Q: The target is the ribosomal silencing factor RsfS from Atribacterota: MNPKEKCLIVLEVADEKKMQDVVVLDLRNVFPVADYWIIGSAATFIQTKAIAEEIKKTLDSYSVQPFHIEGFDAGEWILMDYGDVIVHIFREEERQYYQLEKLWRNALLVYSKELQVNKFNEID

The starting nanobody, numbered sequentially like the target, is: QLQLVESGGGLVQAGGSMRLSCAASRNIDAYVVGWHRQAPGKQRELVAKIYEDYTYYADSVKGRFTISRDNTKNTVYLQMNSLKVEDTAVYYCAAHNRRRWEFYWGQGTQVTVSS

Computed backbone of the complex, before any changes:
């Protein structure tokens, strides 16, 4: 499964689970060891865990296994590494504190539900 | 802080093998270490990465490439078998420490596969 397909599956789950402020960043040539980040948030750590579980369940049904999952137990910042795609699920307070997308100002914004951006047809 | 030096690149015939090395200036146990490549006119792409016992390979190299690490030498290797002309690229070593939001790139090593 290519990284674009992984992103689209995760975005569909994120929408179904009401994940908030979802963006996708293209990090090729900027950040090592991944091609895309998907970043979103939820109000509670219970909701962040539920989103992570549904993403994992759905990708498992396509035989797509994570490389590594981190931060699930606390649920404040869950990192799901699928190799070329990394999913970041924040409790909302932690997202405001870290502001990860500002650290990657050179990254290309490929998707934002809030800003109505979808550039997946324009990427290789 | 962390320096990465690639070696082992060069010219190789299609169907041949080559091993790349990435030597780190200090301990890399806590890092995700990966190999990327950039072919002429293309974007840099992830080829393989390793963290602890976990490995990942891009579909284009699965079954042909093997990533491994020797933490006693602070070195990560990429064994490349059954090389194809389309594997021609500059190969970059990269490292990322997730807990510290640090990342580092090597300078790259050229791999040229001739038919």

A: All structures and binding changes here are computed predictions, with no measurement to confirm them.

Q: What does Y56S/A95F in the binder do to target engagement?

A: Probably much weaker engagement. Y56, in CDR2, lies against target F67, G83 and D84 and hydrogen-bonds to D84, while A95, in CDR3, only grazes target P32. Serine may be too short to replace the ring, or phenylalanine too bulky, but the design yields no reliable bound structure to check. The starting design remains the template for further edits.

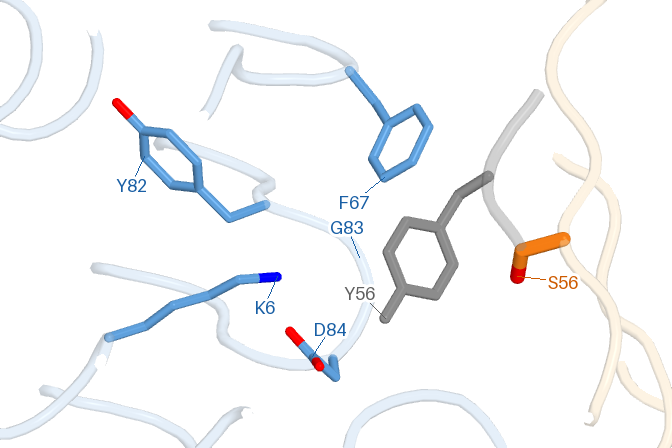
Y56S near target F67, G83 and D84, with the old side chain gray, the new one orange and target residues blue. Throughout, dashed lines are the polar contacts of just the one model drawn; the text counts only contacts that most of the models share.

Q: Suppose the edits are Y56I/R99H. What happens to binding?

A: Predicted binding drops sharply, so the template stays. Isoleucine cannot make Y56's hydrogen bond to target D84, and a mostly neutral histidine is a poor substitute in the salt bridge from CDR3's R99 to target E70. With no dependable model of this complex, either loss could be responsible.

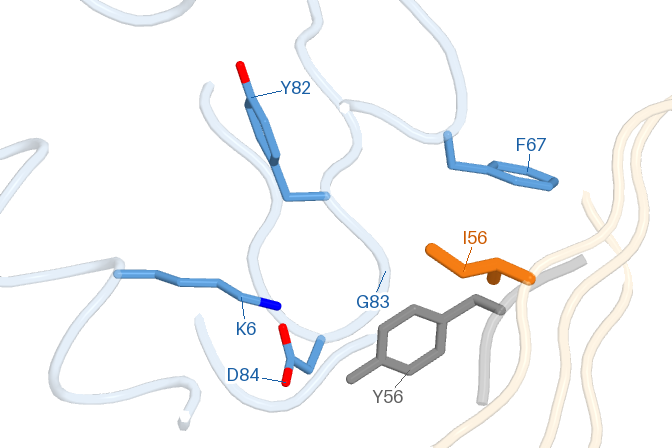
Y56I beside target F67, G83 and D84.

Q: How does K49R affect binding strength?

A: Computed strength falls greatly, and the edit is dropped. K49, in CDR2, forms a salt bridge with target D81, hydrogen-bonds to the backbone of target V33 and G83, and rests against target F67. Arginine keeps the charge, yet the binder can no longer be placed reliably. Its broader tip probably does not fit where lysine's compact amine does.

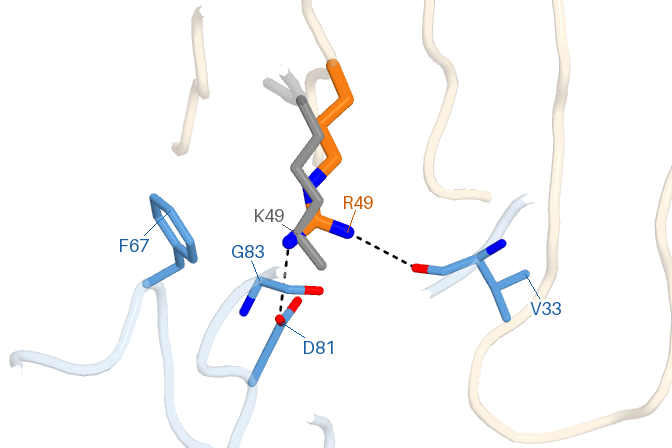
K49R among target V33, F67, D81 and G83.

Q: Should Y54R/H96M be considered a downgrade from the template?

A: No, a predicted upgrade, and it becomes the template. In CDR2, R54 keeps tyrosine's contacts with target F67 and H68 and adds a hydrogen bond to H68. In CDR3, M96 covers target F31 and V33 as histidine does, and its nonpolar chain may suit them better. Framework L46 also gains a backbone hydrogen bond to target D35. Neither edit can be credited alone.

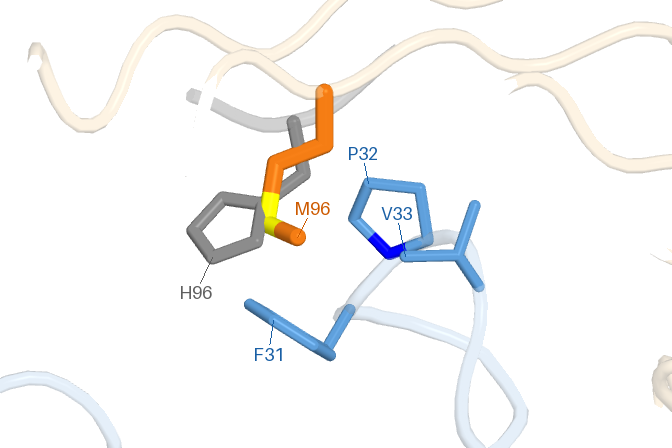
H96M beside target F31, P32 and V33.

Q: Is binding diminished with G34I/Y56K?

A: Yes, severely, by prediction, so neither is kept. I34, in CDR1, presses against target V33, which glycine hardly reaches. K56 still meets target F67 and G83 but loses D84, despite their opposite charges. The binder shifts, and its V32, H36 and L46 lose contacts with target V33, suggesting that the added bulk may displace its neighbors.

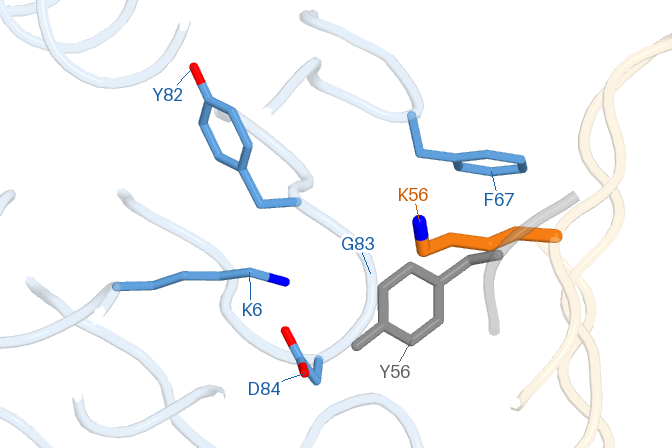
Y56K near target F67, G83 and D84.

Q: Any binding benefit from W101L?

A: Yes, a predicted benefit, and this design becomes the template. The CDR3 tryptophan touches target F31, W37, W77 and L100, whereas leucine keeps only W37 and L100. Meanwhile, binder M96 reaches target W37, binder Y51 meets target H68, and binder R98 gains a salt bridge to target E70. A smaller hydrophobic residue may let the surrounding loops settle more closely.

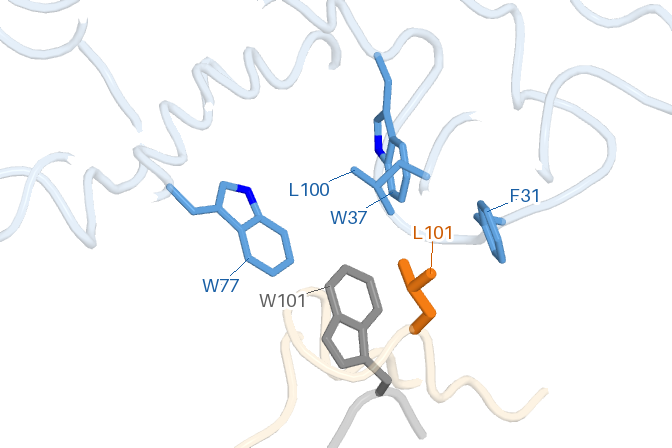
W101L among target F31, W37, W77 and L100.

Q: What consequence does R99F have for engagement?

A: Probably weaker engagement, so R99 stays. In this template, the arginine lies along target E70 and W77, hydrogen-bonds to both backbones and pairs with E70's charge. Phenylalanine only leans on E70. Its ring can supply none of those polar interactions, which likely explains the decline.

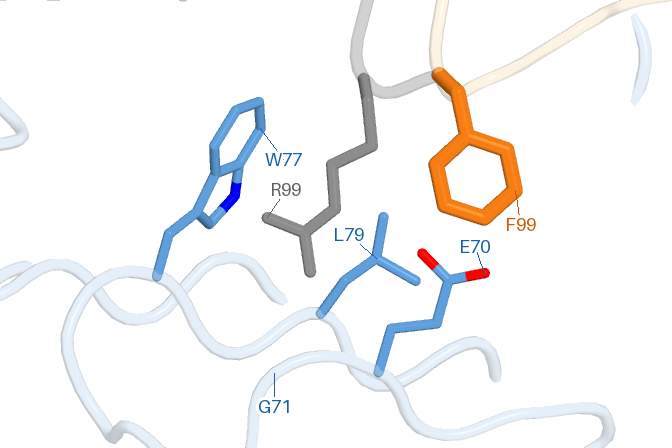
R99F near target E70, G71 and W77.

Q: What happens to binding if R54F/R98S goes in?

A: Binding is expected to decrease, leaving the template unchanged. F54 retains target F67 but loses H68, hydrogen bond included. R98, in CDR3, forms salt bridges with target E70 and D81 and touches L79, whereas the short serine merely brushes target W77 and L79. Both edits remove polar contacts, so both may contribute.

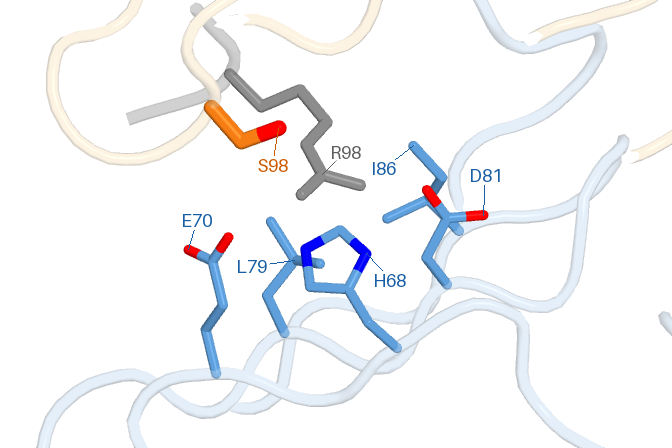
R98S near target E70, L79 and D81.

Q: What is the impact of R99P/F103Y on binding strength?

A: Modelled strength decreases, and the pair is set aside. Proline makes no lasting target contact, giving up arginine's hold on target E70 and W77. Further along CDR3, Y103 covers target F31 and P32 just as phenylalanine does. That points toward proline as the cause, without clearing tyrosine.

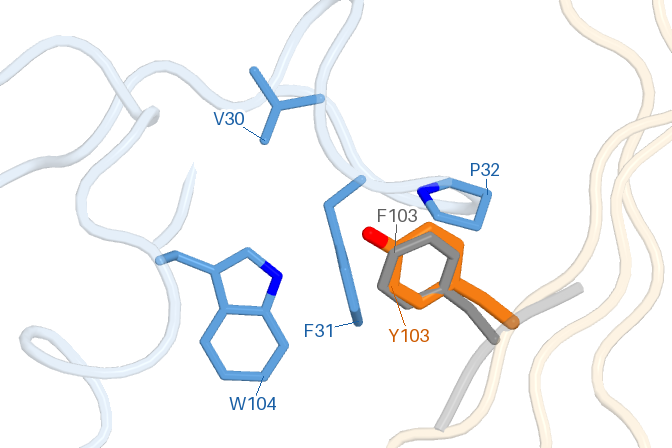
F103Y beside target F31, P32 and W104.

Q: On the present template, does K49R count as a downgrade?

A: Yes, a large predicted downgrade, so lysine stays. Again no trustworthy bound arrangement emerges. The edits adopted elsewhere apparently do not relax the geometry needed to reach target D81 and the backbone of V33 and G83 together.

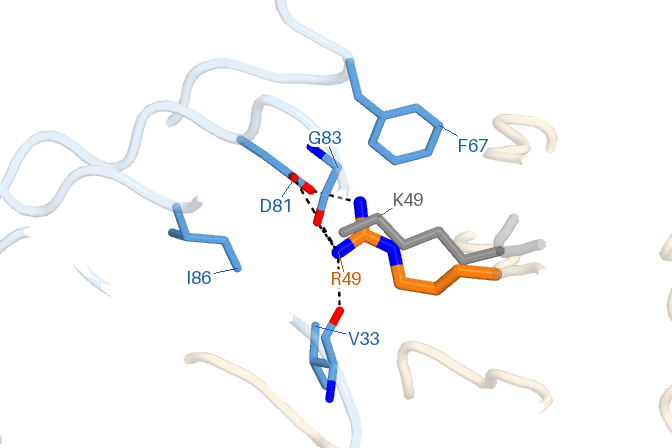
K49R with target V33, F67, D81, G83 and I86.

Q: Does K49T diminish binding?

A: Yes, computed binding is greatly diminished, and the edit is discarded. The model gives no convincing complex. Threonine is uncharged and probably too short to reach target D81 or lysine's backbone partners. Taken with arginine, this suggests that the site needs a particular reach and shape as well as charge.

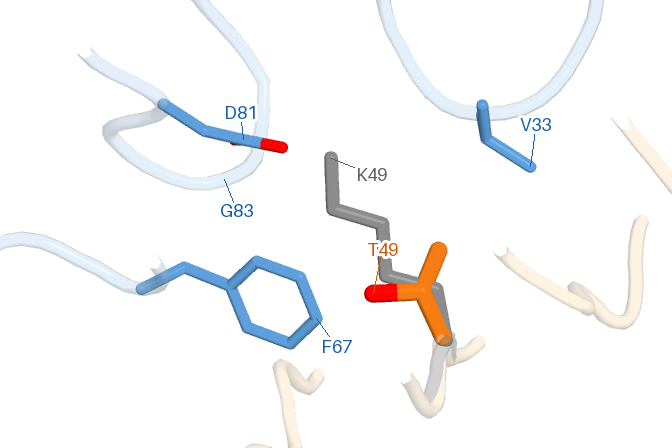
K49T laid onto the template's pose, near target V33, F67, D81 and G83.

Q: Is there any benefit from I50M?

A: None. It is a major predicted liability and is not kept. Both side chains at this CDR2 position scarcely touch target F67. Binder R54 loses packing against target H68, and binder L101 against target W37, but other contacts form. These changes do not explain so large a drop.

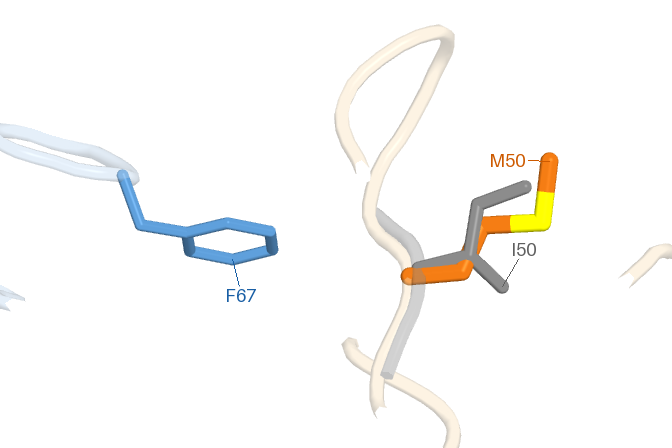
I50M near target F67.

Q: What would L101I/F103Y mean for engagement?

A: Probably weaker engagement, so the template holds. I101 trades leucine's contacts with target W37 and L100 for W77, while Y103 stays on target F31 and P32. Neighboring contacts rearrange, with binder M96 leaving target F31. Isoleucine's branch near the backbone may reshape CDR3, though F103Y could also carry a cost.

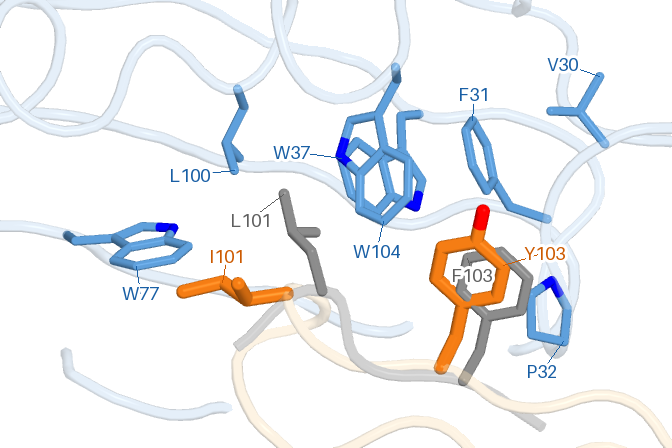
L101I/F103Y with target F31, P32, W37, W77 and L100.

Q: Say R99K is introduced. What happens to binding?

A: Predicted binding decreases, and arginine is retained. Lysine only skims target E70, losing the salt bridge and the hydrogen bonds to the backbone of target E70 and W77. Charge alone seems insufficient. Arginine's flat tip offers several hydrogen-bond donors, an arrangement that lysine, phenylalanine and proline all lack.

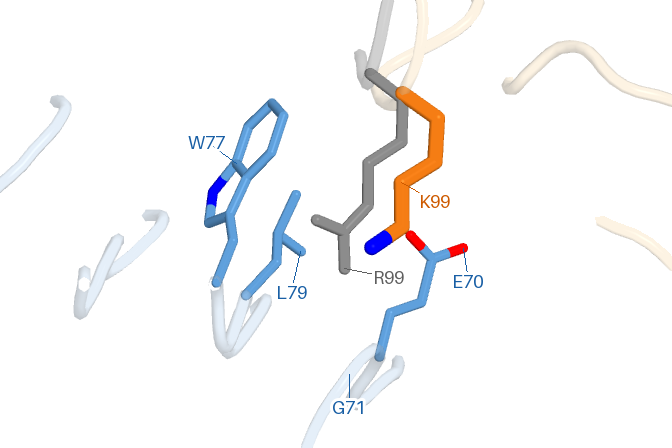
R99K near target E70, G71 and W77.

Q: How does A30D/R98Y change binding strength?

A: Computed strength increases, making this the template. Y98 gives up arginine's salt bridges to target E70 and D81, but fits against target H68, L79 and D81 and hydrogen-bonds to D81. A ring with a polar tip plausibly suits this mixed surface. Binder position 30, in CDR1, has no stable target contact before or after, although an indirect contribution remains possible.

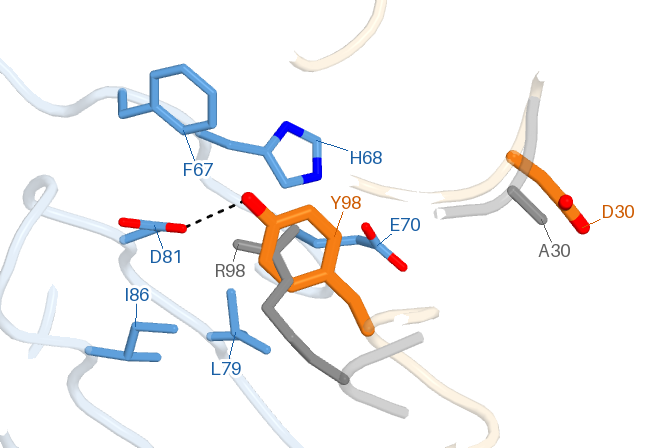
A30D/R98Y, with target H68, E70, L79 and D81.

Q: Is T55A/Y98N a step down from that template?

A: Yes, a predicted downgrade, so it is not adopted. N98 keeps target L79 but loses H68 and D81, probably because it is too short to span them. Binder position 55, in CDR2, makes only glancing contact with target F67 either way. Losing tyrosine is the likelier cause, but the edits are not separated.

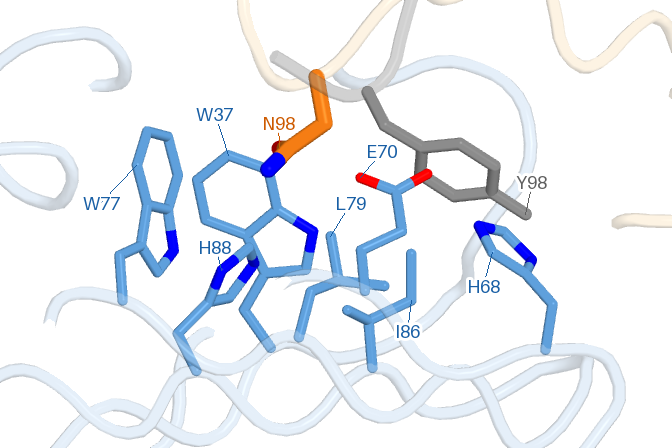
Y98N near target H68, W77 and L79.

Q: Is binding reduced in the Y56P/F103V design?

A: Yes, modelled binding is far weaker, and the template stands. P56 holds only target F67, losing G83 and the hydrogen bond to D84, and proline may also strain CDR2. V103 keeps target F31 and P32 and adds W104, so the visible damage lies mainly at binder position 56.

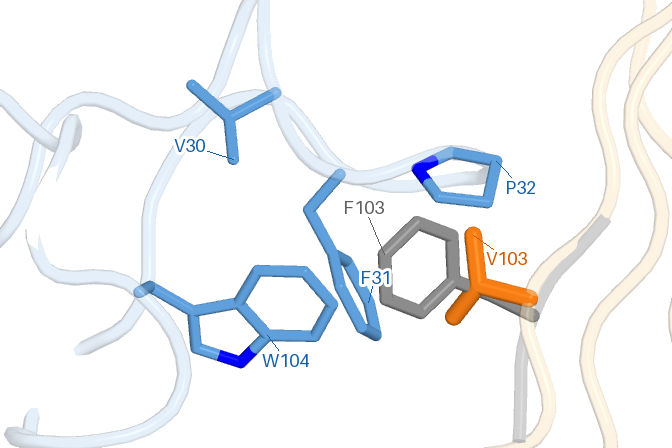
F103V beside target F31, P32 and W104.

Q: Any gain in binding from Y56V/A95L?

A: None. The pair is a serious predicted liability and is dropped. V56 reaches target F67 but not G83 or D84, and L95 finds no steady partner. Binder Y98 also loses target H68 and D81. Either the missing ring or the added CDR3 bulk may disturb the wider interface.

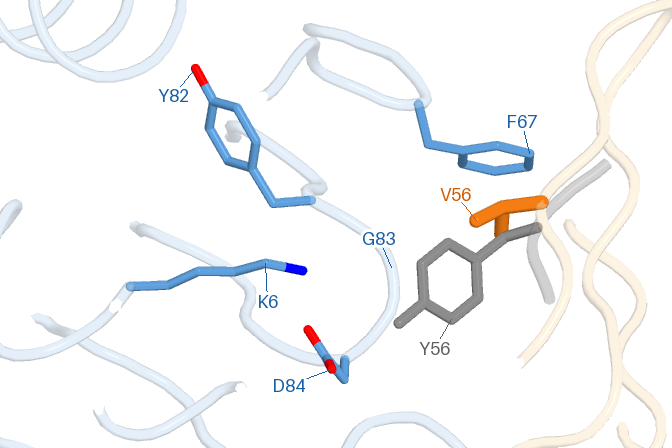
Y56V near target F67, G83 and D84.

Q: What does K49V/Y98T do to engagement?

A: Probably much weaker engagement, so neither edit is carried forward. The binder adopts a different orientation, with V49 on target W104 and T98 on target V33. The lysine's salt bridge and the tyrosine's hydrogen bond to target D81 both disappear, which may remove what holds the original orientation.

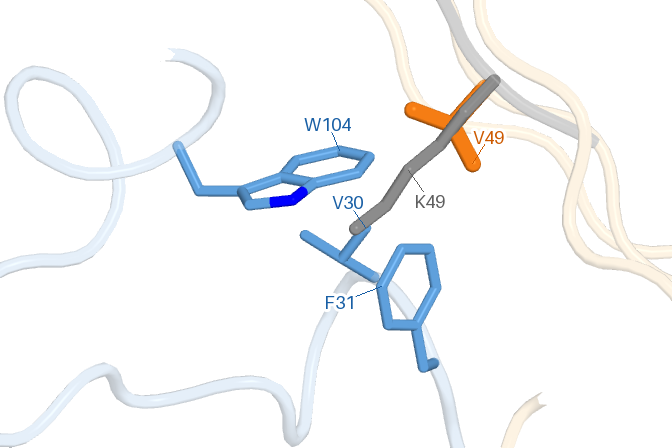
K49V with the old binder laid onto the new pose, near target V30, F31 and W104.

Q: Which design is best overall?

A: The template carrying A30D/Y54R/H96M/R98Y/W101L is predicted to be far better than the start, with a confidently modelled interface. Its sequence is: QLQLVESGGGLVQAGGSMRLSCAASRNIDDYVVGWHRQAPGKQRELVAKIYEDRTYYADSVKGRFTISRDNTKNTVYLQMNSLKVEDTAVYYCAAMNYRRLEFYWGQGTQVTVSS

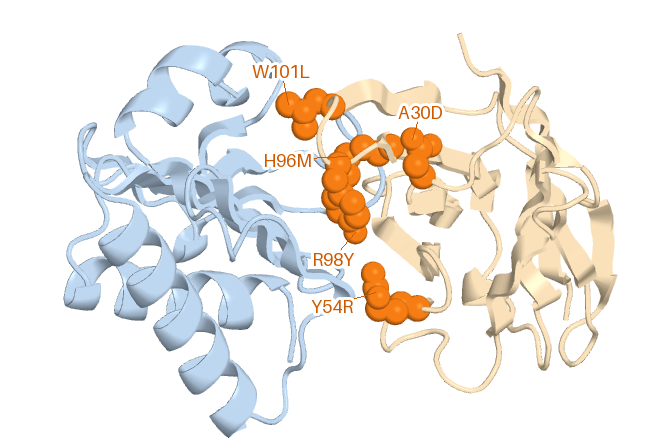
The final complex, with the target pale blue, the binder pale orange and side chains that differ from the start as orange spheres.

Q: What does this target want from a binder?

A: In the binder's CDR2, the predictions favor lysine at 49, reaching target D81 and the nearby backbone. They also favor tyrosine at 56, spanning target F67, G83 and D84, and arginine at 54, hydrogen-bonding to target H68. In CDR3, they favor arginine at 99 for target E70 and W77, and tyrosine at 98 for target H68, L79 and D81.

The target's F31, P32 and V33 are largely met by nonpolar side chains, including binder L46, M96, F103 and W105. Near target W77 and L100, leucine is favored over tryptophan at binder position 101. The evidence for binder positions 54, 56, 96, 98 and 103 comes only from paired edits, so it is less certain.

The predictions argue against shortening side chains that both pack and hydrogen-bond, treating lysine and arginine as interchangeable, and assuming that a residue with little target contact, such as binder I50, is free to change.